Antibody variants against the RNA polymerase subunit Rpo4

The target was DNA-directed RNA polymerase subunit Rpo4: MENQDVTEKRLTLPQVKNVLEAIGEENLDQFQRRTLDYVKKFSKLDAKVAEELLEKLEKEFDLEEAEAVQVVNCMPETVDELRVFLASGRKIVETAKLEAIIALLDDSRVVK

The starting antibody Fv, with each chain numbered sequentially, was: VH: EVQLVESGGGLVKPGGSLRLSCAASGFTFSRYSMHWVRQTPEKRLEWVATIRPVNDKTYFPDSVKGRFTISRDNAKNSLYLQMNSLRAEDTAVYYCAREIRPPSSNPLLSRGVWGQGTTVTVSS VL: DIVMTQTPLSLSVTPGQPASISCKSSQRLQSKRGNNRLNWYLQKPGQSPQLLIYYASRRASGVPDRFSGSGSGTDFTLKISRVEAEDVGVYYCMQDLEYPYTFGGGTKVEIK

All structures here were predicted and every binding outcome was inferred from them, with nothing measured.

The first design changed heavy R to H at position 31 and Y to K at position 32, which presumably made it a better binder than the start. H31 kept the arginine's contact with target A103 and added A100, while K32 formed a salt bridge with target D107, which the tyrosine had only grazed. Heavy R101 lost its own bridge to D107. Neither mutation could take sole credit, and both were carried forward as the reference.

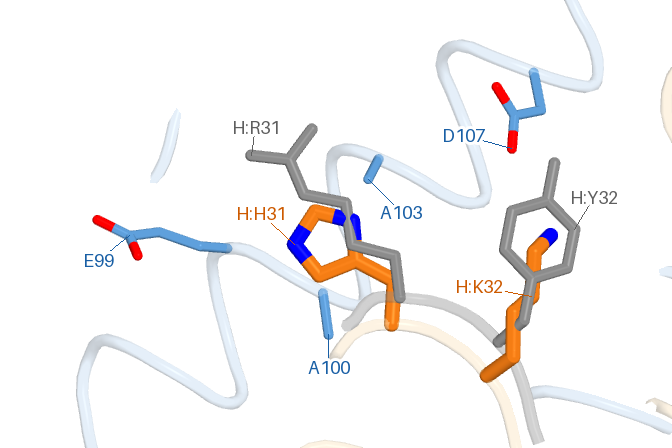
Heavy R to H at position 31 and Y to K at position 32, with old side chains gray, new ones orange, and target E99, A100, A103 and D107 blue. In every panel, a dashed line is a polar contact in that particular model; the text goes by what most predictions agree on, which may be fewer bonds.

After heavy I to R at position 100, modelled binding moved upward. The isoleucine had no stable contact in the reference, whereas the arginine paired with target E52 and hydrogen-bonded through its backbone to target K56. Heavy R101 also regained target L104 and D107. Better seating of this CDR-H3 loop may explain the gain, and the design became the reference.

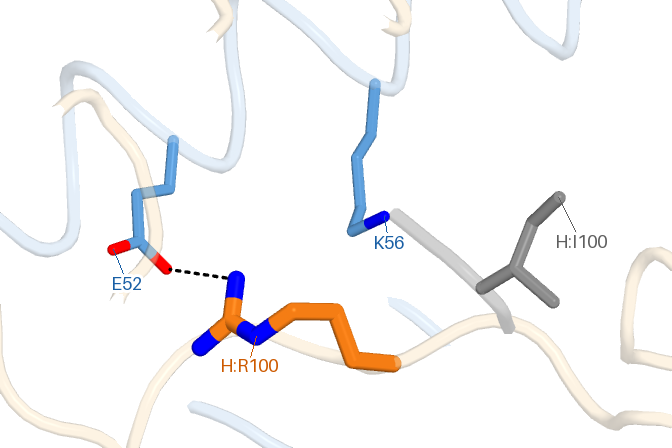
Heavy I to R at position 100 near target E52 and K56, with the old binder laid onto the new pose.

Light S to M at position 31 and R to G at position 33 made the predicted interaction far weaker. In the reference, S31 hydrogen-bonded to target E55, and R33 paired with the acidic target residues E51, E58 and E65. The variant could not be placed reliably, but glycine has no side chain to offer that patch, a plausible cost.

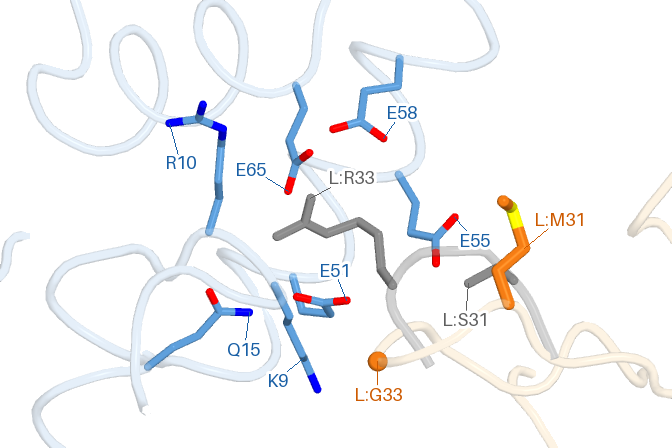
Light S to M at position 31 and R to G at position 33, overlaid on the earlier pose near target E51, E55, E58 and E65.

With heavy R to K at position 52 and R to N at position 101, predicted binding remained comparable, and the reference stayed. K52 kept a hydrogen bond to the backbone of target K59 but lost E60 and D62. N101 traded the salt bridge with target D107 for a hydrogen bond to K56 and still lay against L104. Neither arginine appeared essential.

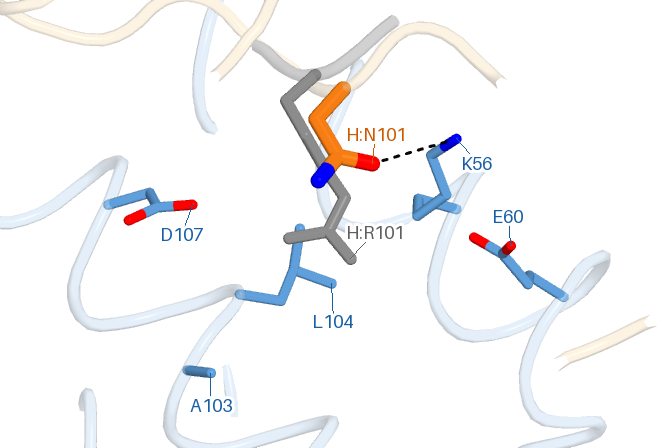
Heavy R to N at position 101, with target K56, L104 and D107.

Heavy H to R at position 31 with light S to Y at position 31 presumably left binding inferior to the reference. The arginine gained a salt bridge with target E99, while the tyrosine rested against target E55 and K59 without the serine's hydrogen bond. A bulky ring may fit that small polar site poorly, though either mutation could have been responsible.

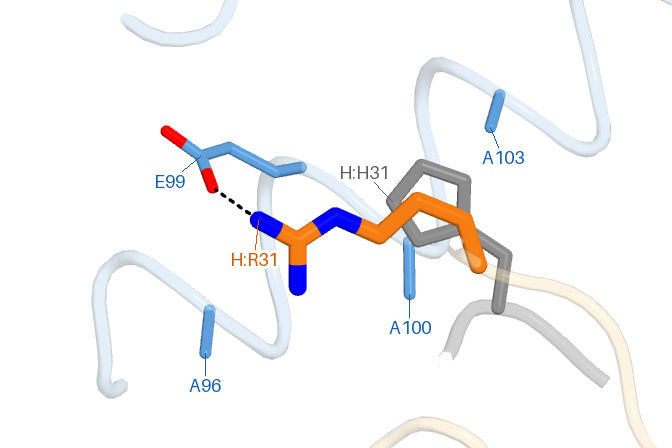
Heavy H to R at position 31, with target A96, E99, A100 and A103.

After heavy R to Y at position 100 and light S to R at position 31, modelled binding moved sharply downward. The mutations removed side chains that had bonded to target E52 and E55, respectively. Arginine might seem a natural partner for E55, but no trustworthy complex emerged to show what it did.

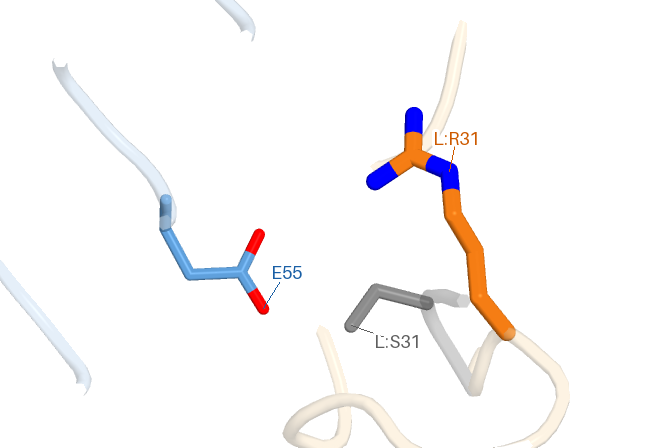
Light S to R at position 31, overlaid on the earlier pose beside target E55.

Heavy P to N at position 102 and light S to K at position 31 made the computed interaction much weaker than the reference's. The proline had nestled against target E52, L53 and K56. A flexible, polar asparagine may have lost both that fit and the loop's shape, but the variant's placement was uncertain, and the lysine could equally have mattered.

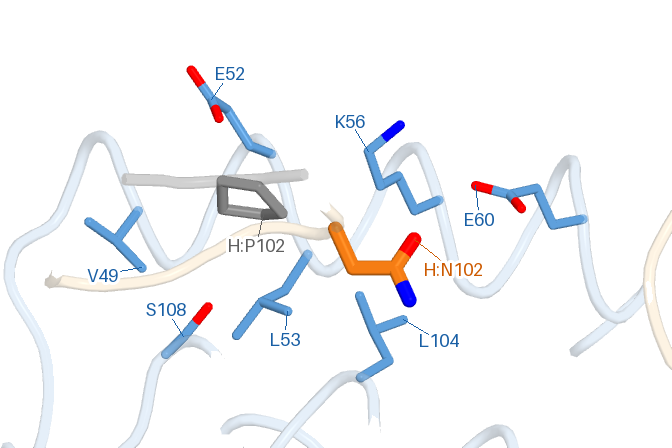
Heavy P to N at position 102, overlaid on the earlier pose near target E52, L53, K56 and L104.

With light L to V at position 97 and Y to R at position 101, predicted binding deteriorated severely. Both original CDR-L3 residues had hydrogen-bonded to target K59, L97 through its backbone. Putting a positive arginine beside that lysine may have caused repulsion, although there was no dependable structure to check.

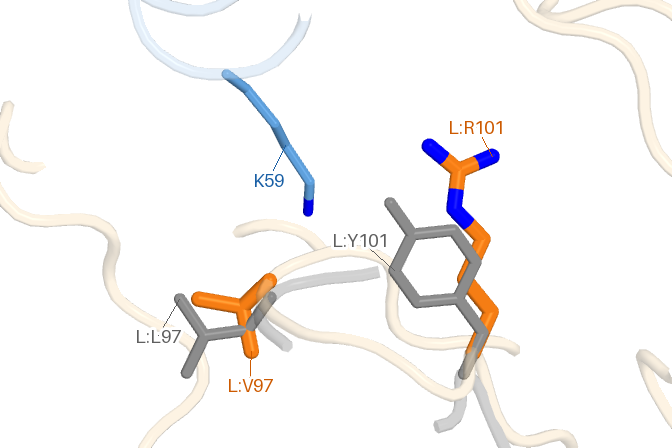
Light L to V at position 97 and Y to R at position 101, overlaid on the earlier pose around target K59.

Heavy R to G at position 101 presumably made the binder superior to the reference. Glycine gave up the salt bridge with target D107 and the contact with L104, and only brushed K56. However, heavy P102 shifted from target E52 to L104, and heavy P103 took over E52. Removing the side chain perhaps let these prolines settle more favorably. This design became the reference.

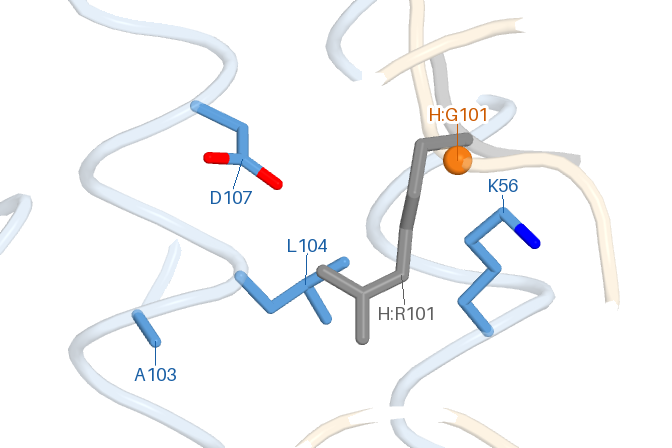
Heavy R to G at position 101, with target K56, A103, L104 and D107.

After heavy S to R at position 33 and R to D at position 100, modelled binding fell far below the reference. R33 formed a salt bridge with target E60, and D100 one with K56. Yet position 100 lost its bridge to target E52 and its backbone bond to K56, and now put a negative charge near E60. Heavy P102 also left target L53. Those costs may have outweighed the new pairings.

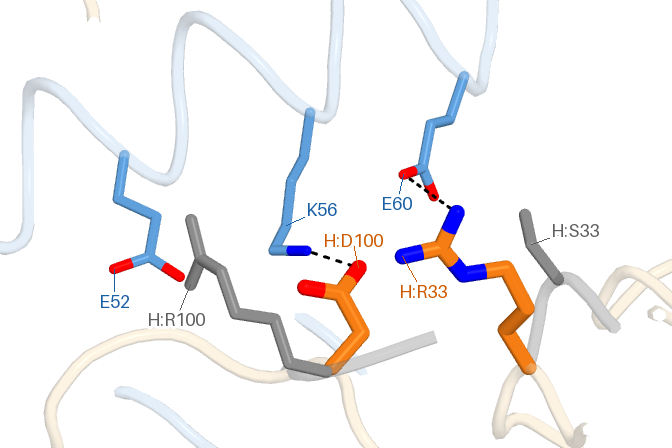
Heavy S to R at position 33 and R to D at position 100, with target E52, K56 and E60.

Heavy S to L at position 33 made the predicted interaction weaker. Leucine touched target E60 but could not replace the serine's hydrogen bond, and links to target K97, K48 and K59 were lost elsewhere. This site seemed to prefer a small polar residue.

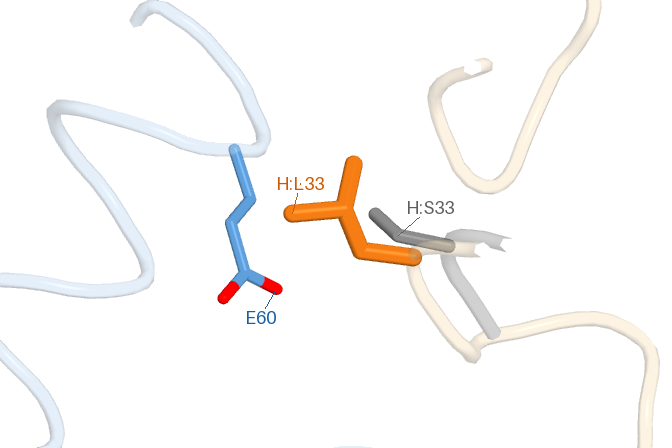
Heavy S to L at position 33, beside target E60.

With heavy R to Y at position 100 alone, expected binding remained comparable, and the reference was kept. Tyrosine lost the salt bridge with target E52 but preserved the backbone bond to K56, suggesting that the backbone's placement mattered more than a positive charge. It also cast suspicion on light R31 in the earlier pairing, although that design had a different residue at heavy position 101.

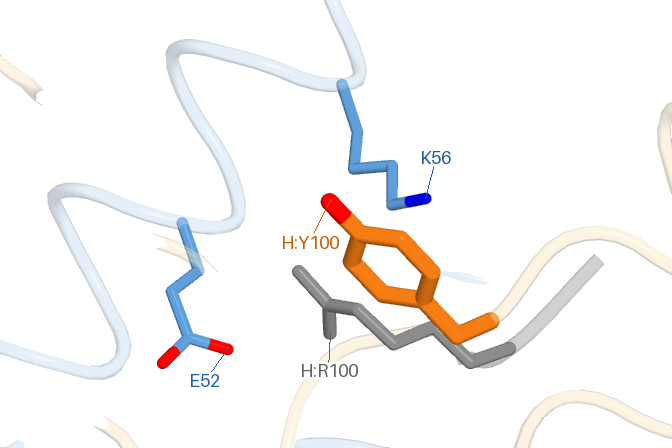
Heavy R to Y at position 100, with target E52 and K56.

Heavy K to Y at position 32 and R to K at position 52 presumably left binding on par with the reference, and neither was adopted. Y32 gave up the salt bridge with target D107, while K52 reproduced the arginine's contacts with target K59, E60 and D62. The D107 bridge looked dispensable here, perhaps offset by a new backbone bond from heavy P103 to target S108.

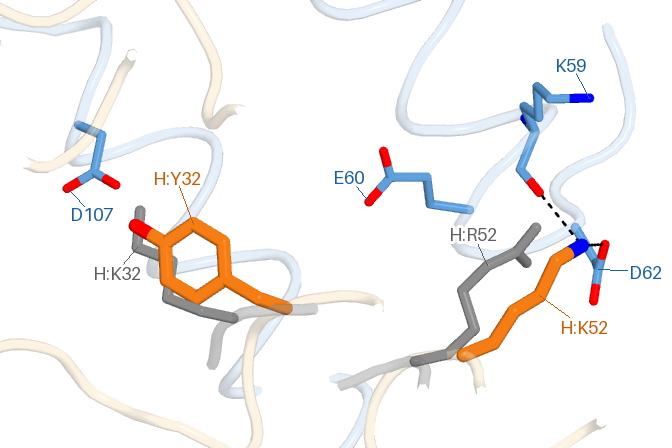
Heavy K to Y at position 32 and R to K at position 52, with target K59, E60, D62 and D107.

After heavy P to G at position 53 and S to E at position 105, modelled binding dropped steeply. Glycine lost the proline's contact with target F61, although heavy V54 moved there from target A96, and heavy D56 lost its bridge to target K97. E105, like the serine, only skimmed the target near V111. Losing a rigid, nonpolar ring against F61 seemed the likelier cause, but it was not tested alone.

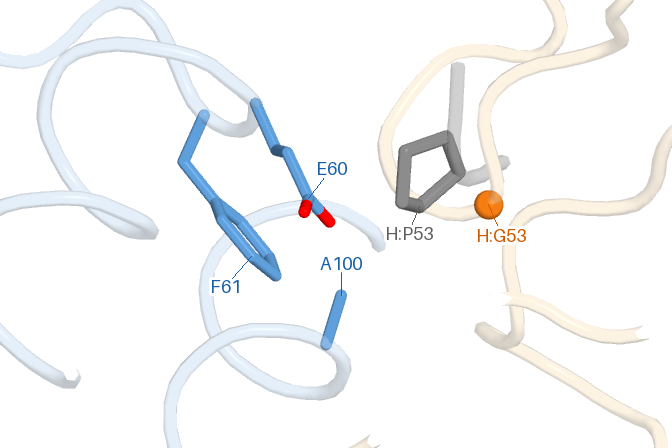
Heavy P to G at position 53, with target E60, F61 and A100.

Heavy R to W at position 100 and light R to H at position 37 weakened the predicted interaction. Tryptophan, like tyrosine, kept the backbone bond to target K56 without the bridge to E52. H37 replaced a salt bridge to target E55 with a hydrogen bond, and light R33 and N35 lost bonds to target E51. A looser hold on this acidic patch may explain the decline.

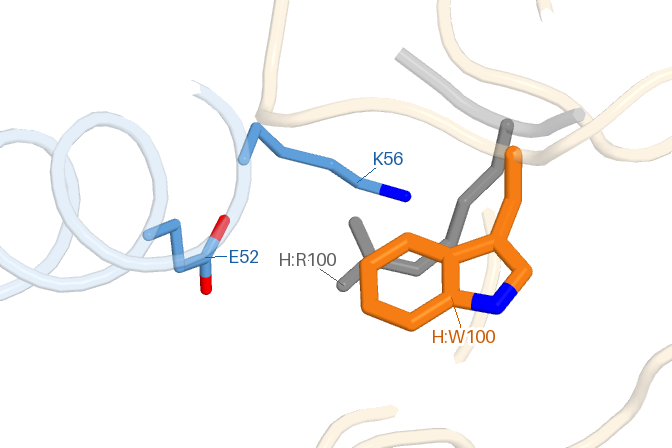
Heavy R to W at position 100, with target E52 and K56.

With light K to S at position 32, predicted binding stayed about level, so the reference stood. The lysine had no lasting contact and the serine scarcely reached target E58, consistent with a position that contributed little.

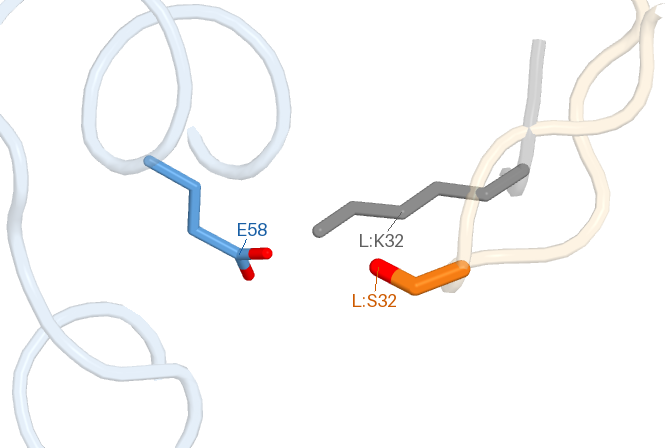
Light K to S at position 32, near target E58.

Heavy R to K at position 52, on its own, presumably matched the reference in binding and was not carried forward. Lysine kept the hydrogen bond to the backbone of target K59, the contact with E60 and the salt bridge with D62. Either long, positive side chain apparently served.

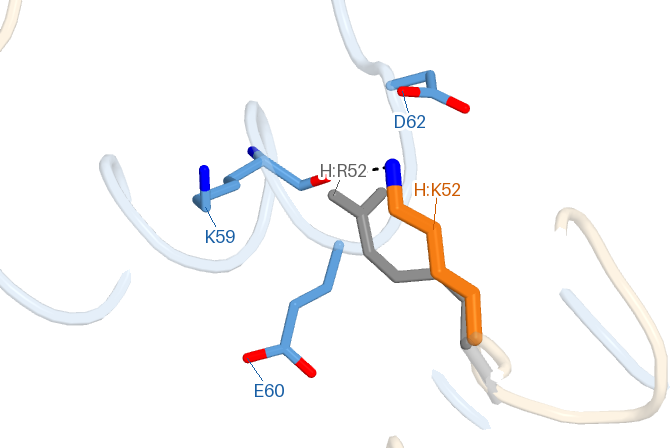
Heavy R to K at position 52, with target K59, E60 and D62.

The best design overall carried heavy H31, K32, R100 and G101. It was predicted to bind far better than the start, with moderate confidence in its interface.

Its sequence was: VH: EVQLVESGGGLVKPGGSLRLSCAASGFTFSHKSMHWVRQTPEKRLEWVATIRPVNDKTYFPDSVKGRFTISRDNAKNSLYLQMNSLRAEDTAVYYCARERGPPSSNPLLSRGVWGQGTTVTVSS VL: DIVMTQTPLSLSVTPGQPASISCKSSQRLQSKRGNNRLNWYLQKPGQSPQLLIYYASRRASGVPDRFSGSGSGTDFTLKISRVEAEDVGVYYCMQDLEYPYTFGGGTKVEIK

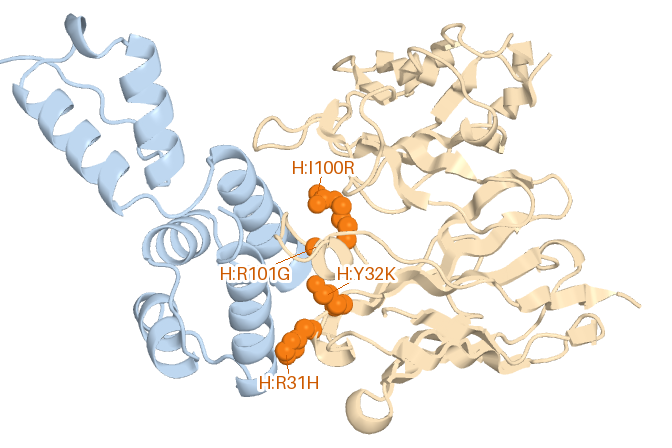
The whole final complex, with the target pale blue, the binder pale orange and side chains that differ from the start as orange spheres.

Against this target, the predictions favored positive light-chain residues facing the acidic helix: R33 at target E51, E58 and E65, and R37 at E55. They also favored keeping the small, polar light S31 beside target E55, and light L97 and Y101 around target K59, though all these positions were changed only in paired mutations.

On the heavy chain, they favored a small hydrogen-bonding residue at position 33 for target E60, arginine or lysine at 52 near target D62, arginine or tyrosine at 100 with its backbone bonded to target K56, and glycine at 101. Heavy H31 lay against target A100 and A103, while prolines at 53 and 102 covered the nonpolar target residues F61, L53 and L104. The designs predicted to fare worse suggested avoiding bulk at light 31 or heavy 33, a negative charge at heavy 100, a positive one at light 101, and the loss of either proline. An added salt bridge was not in itself a reliable sign of better predicted binding.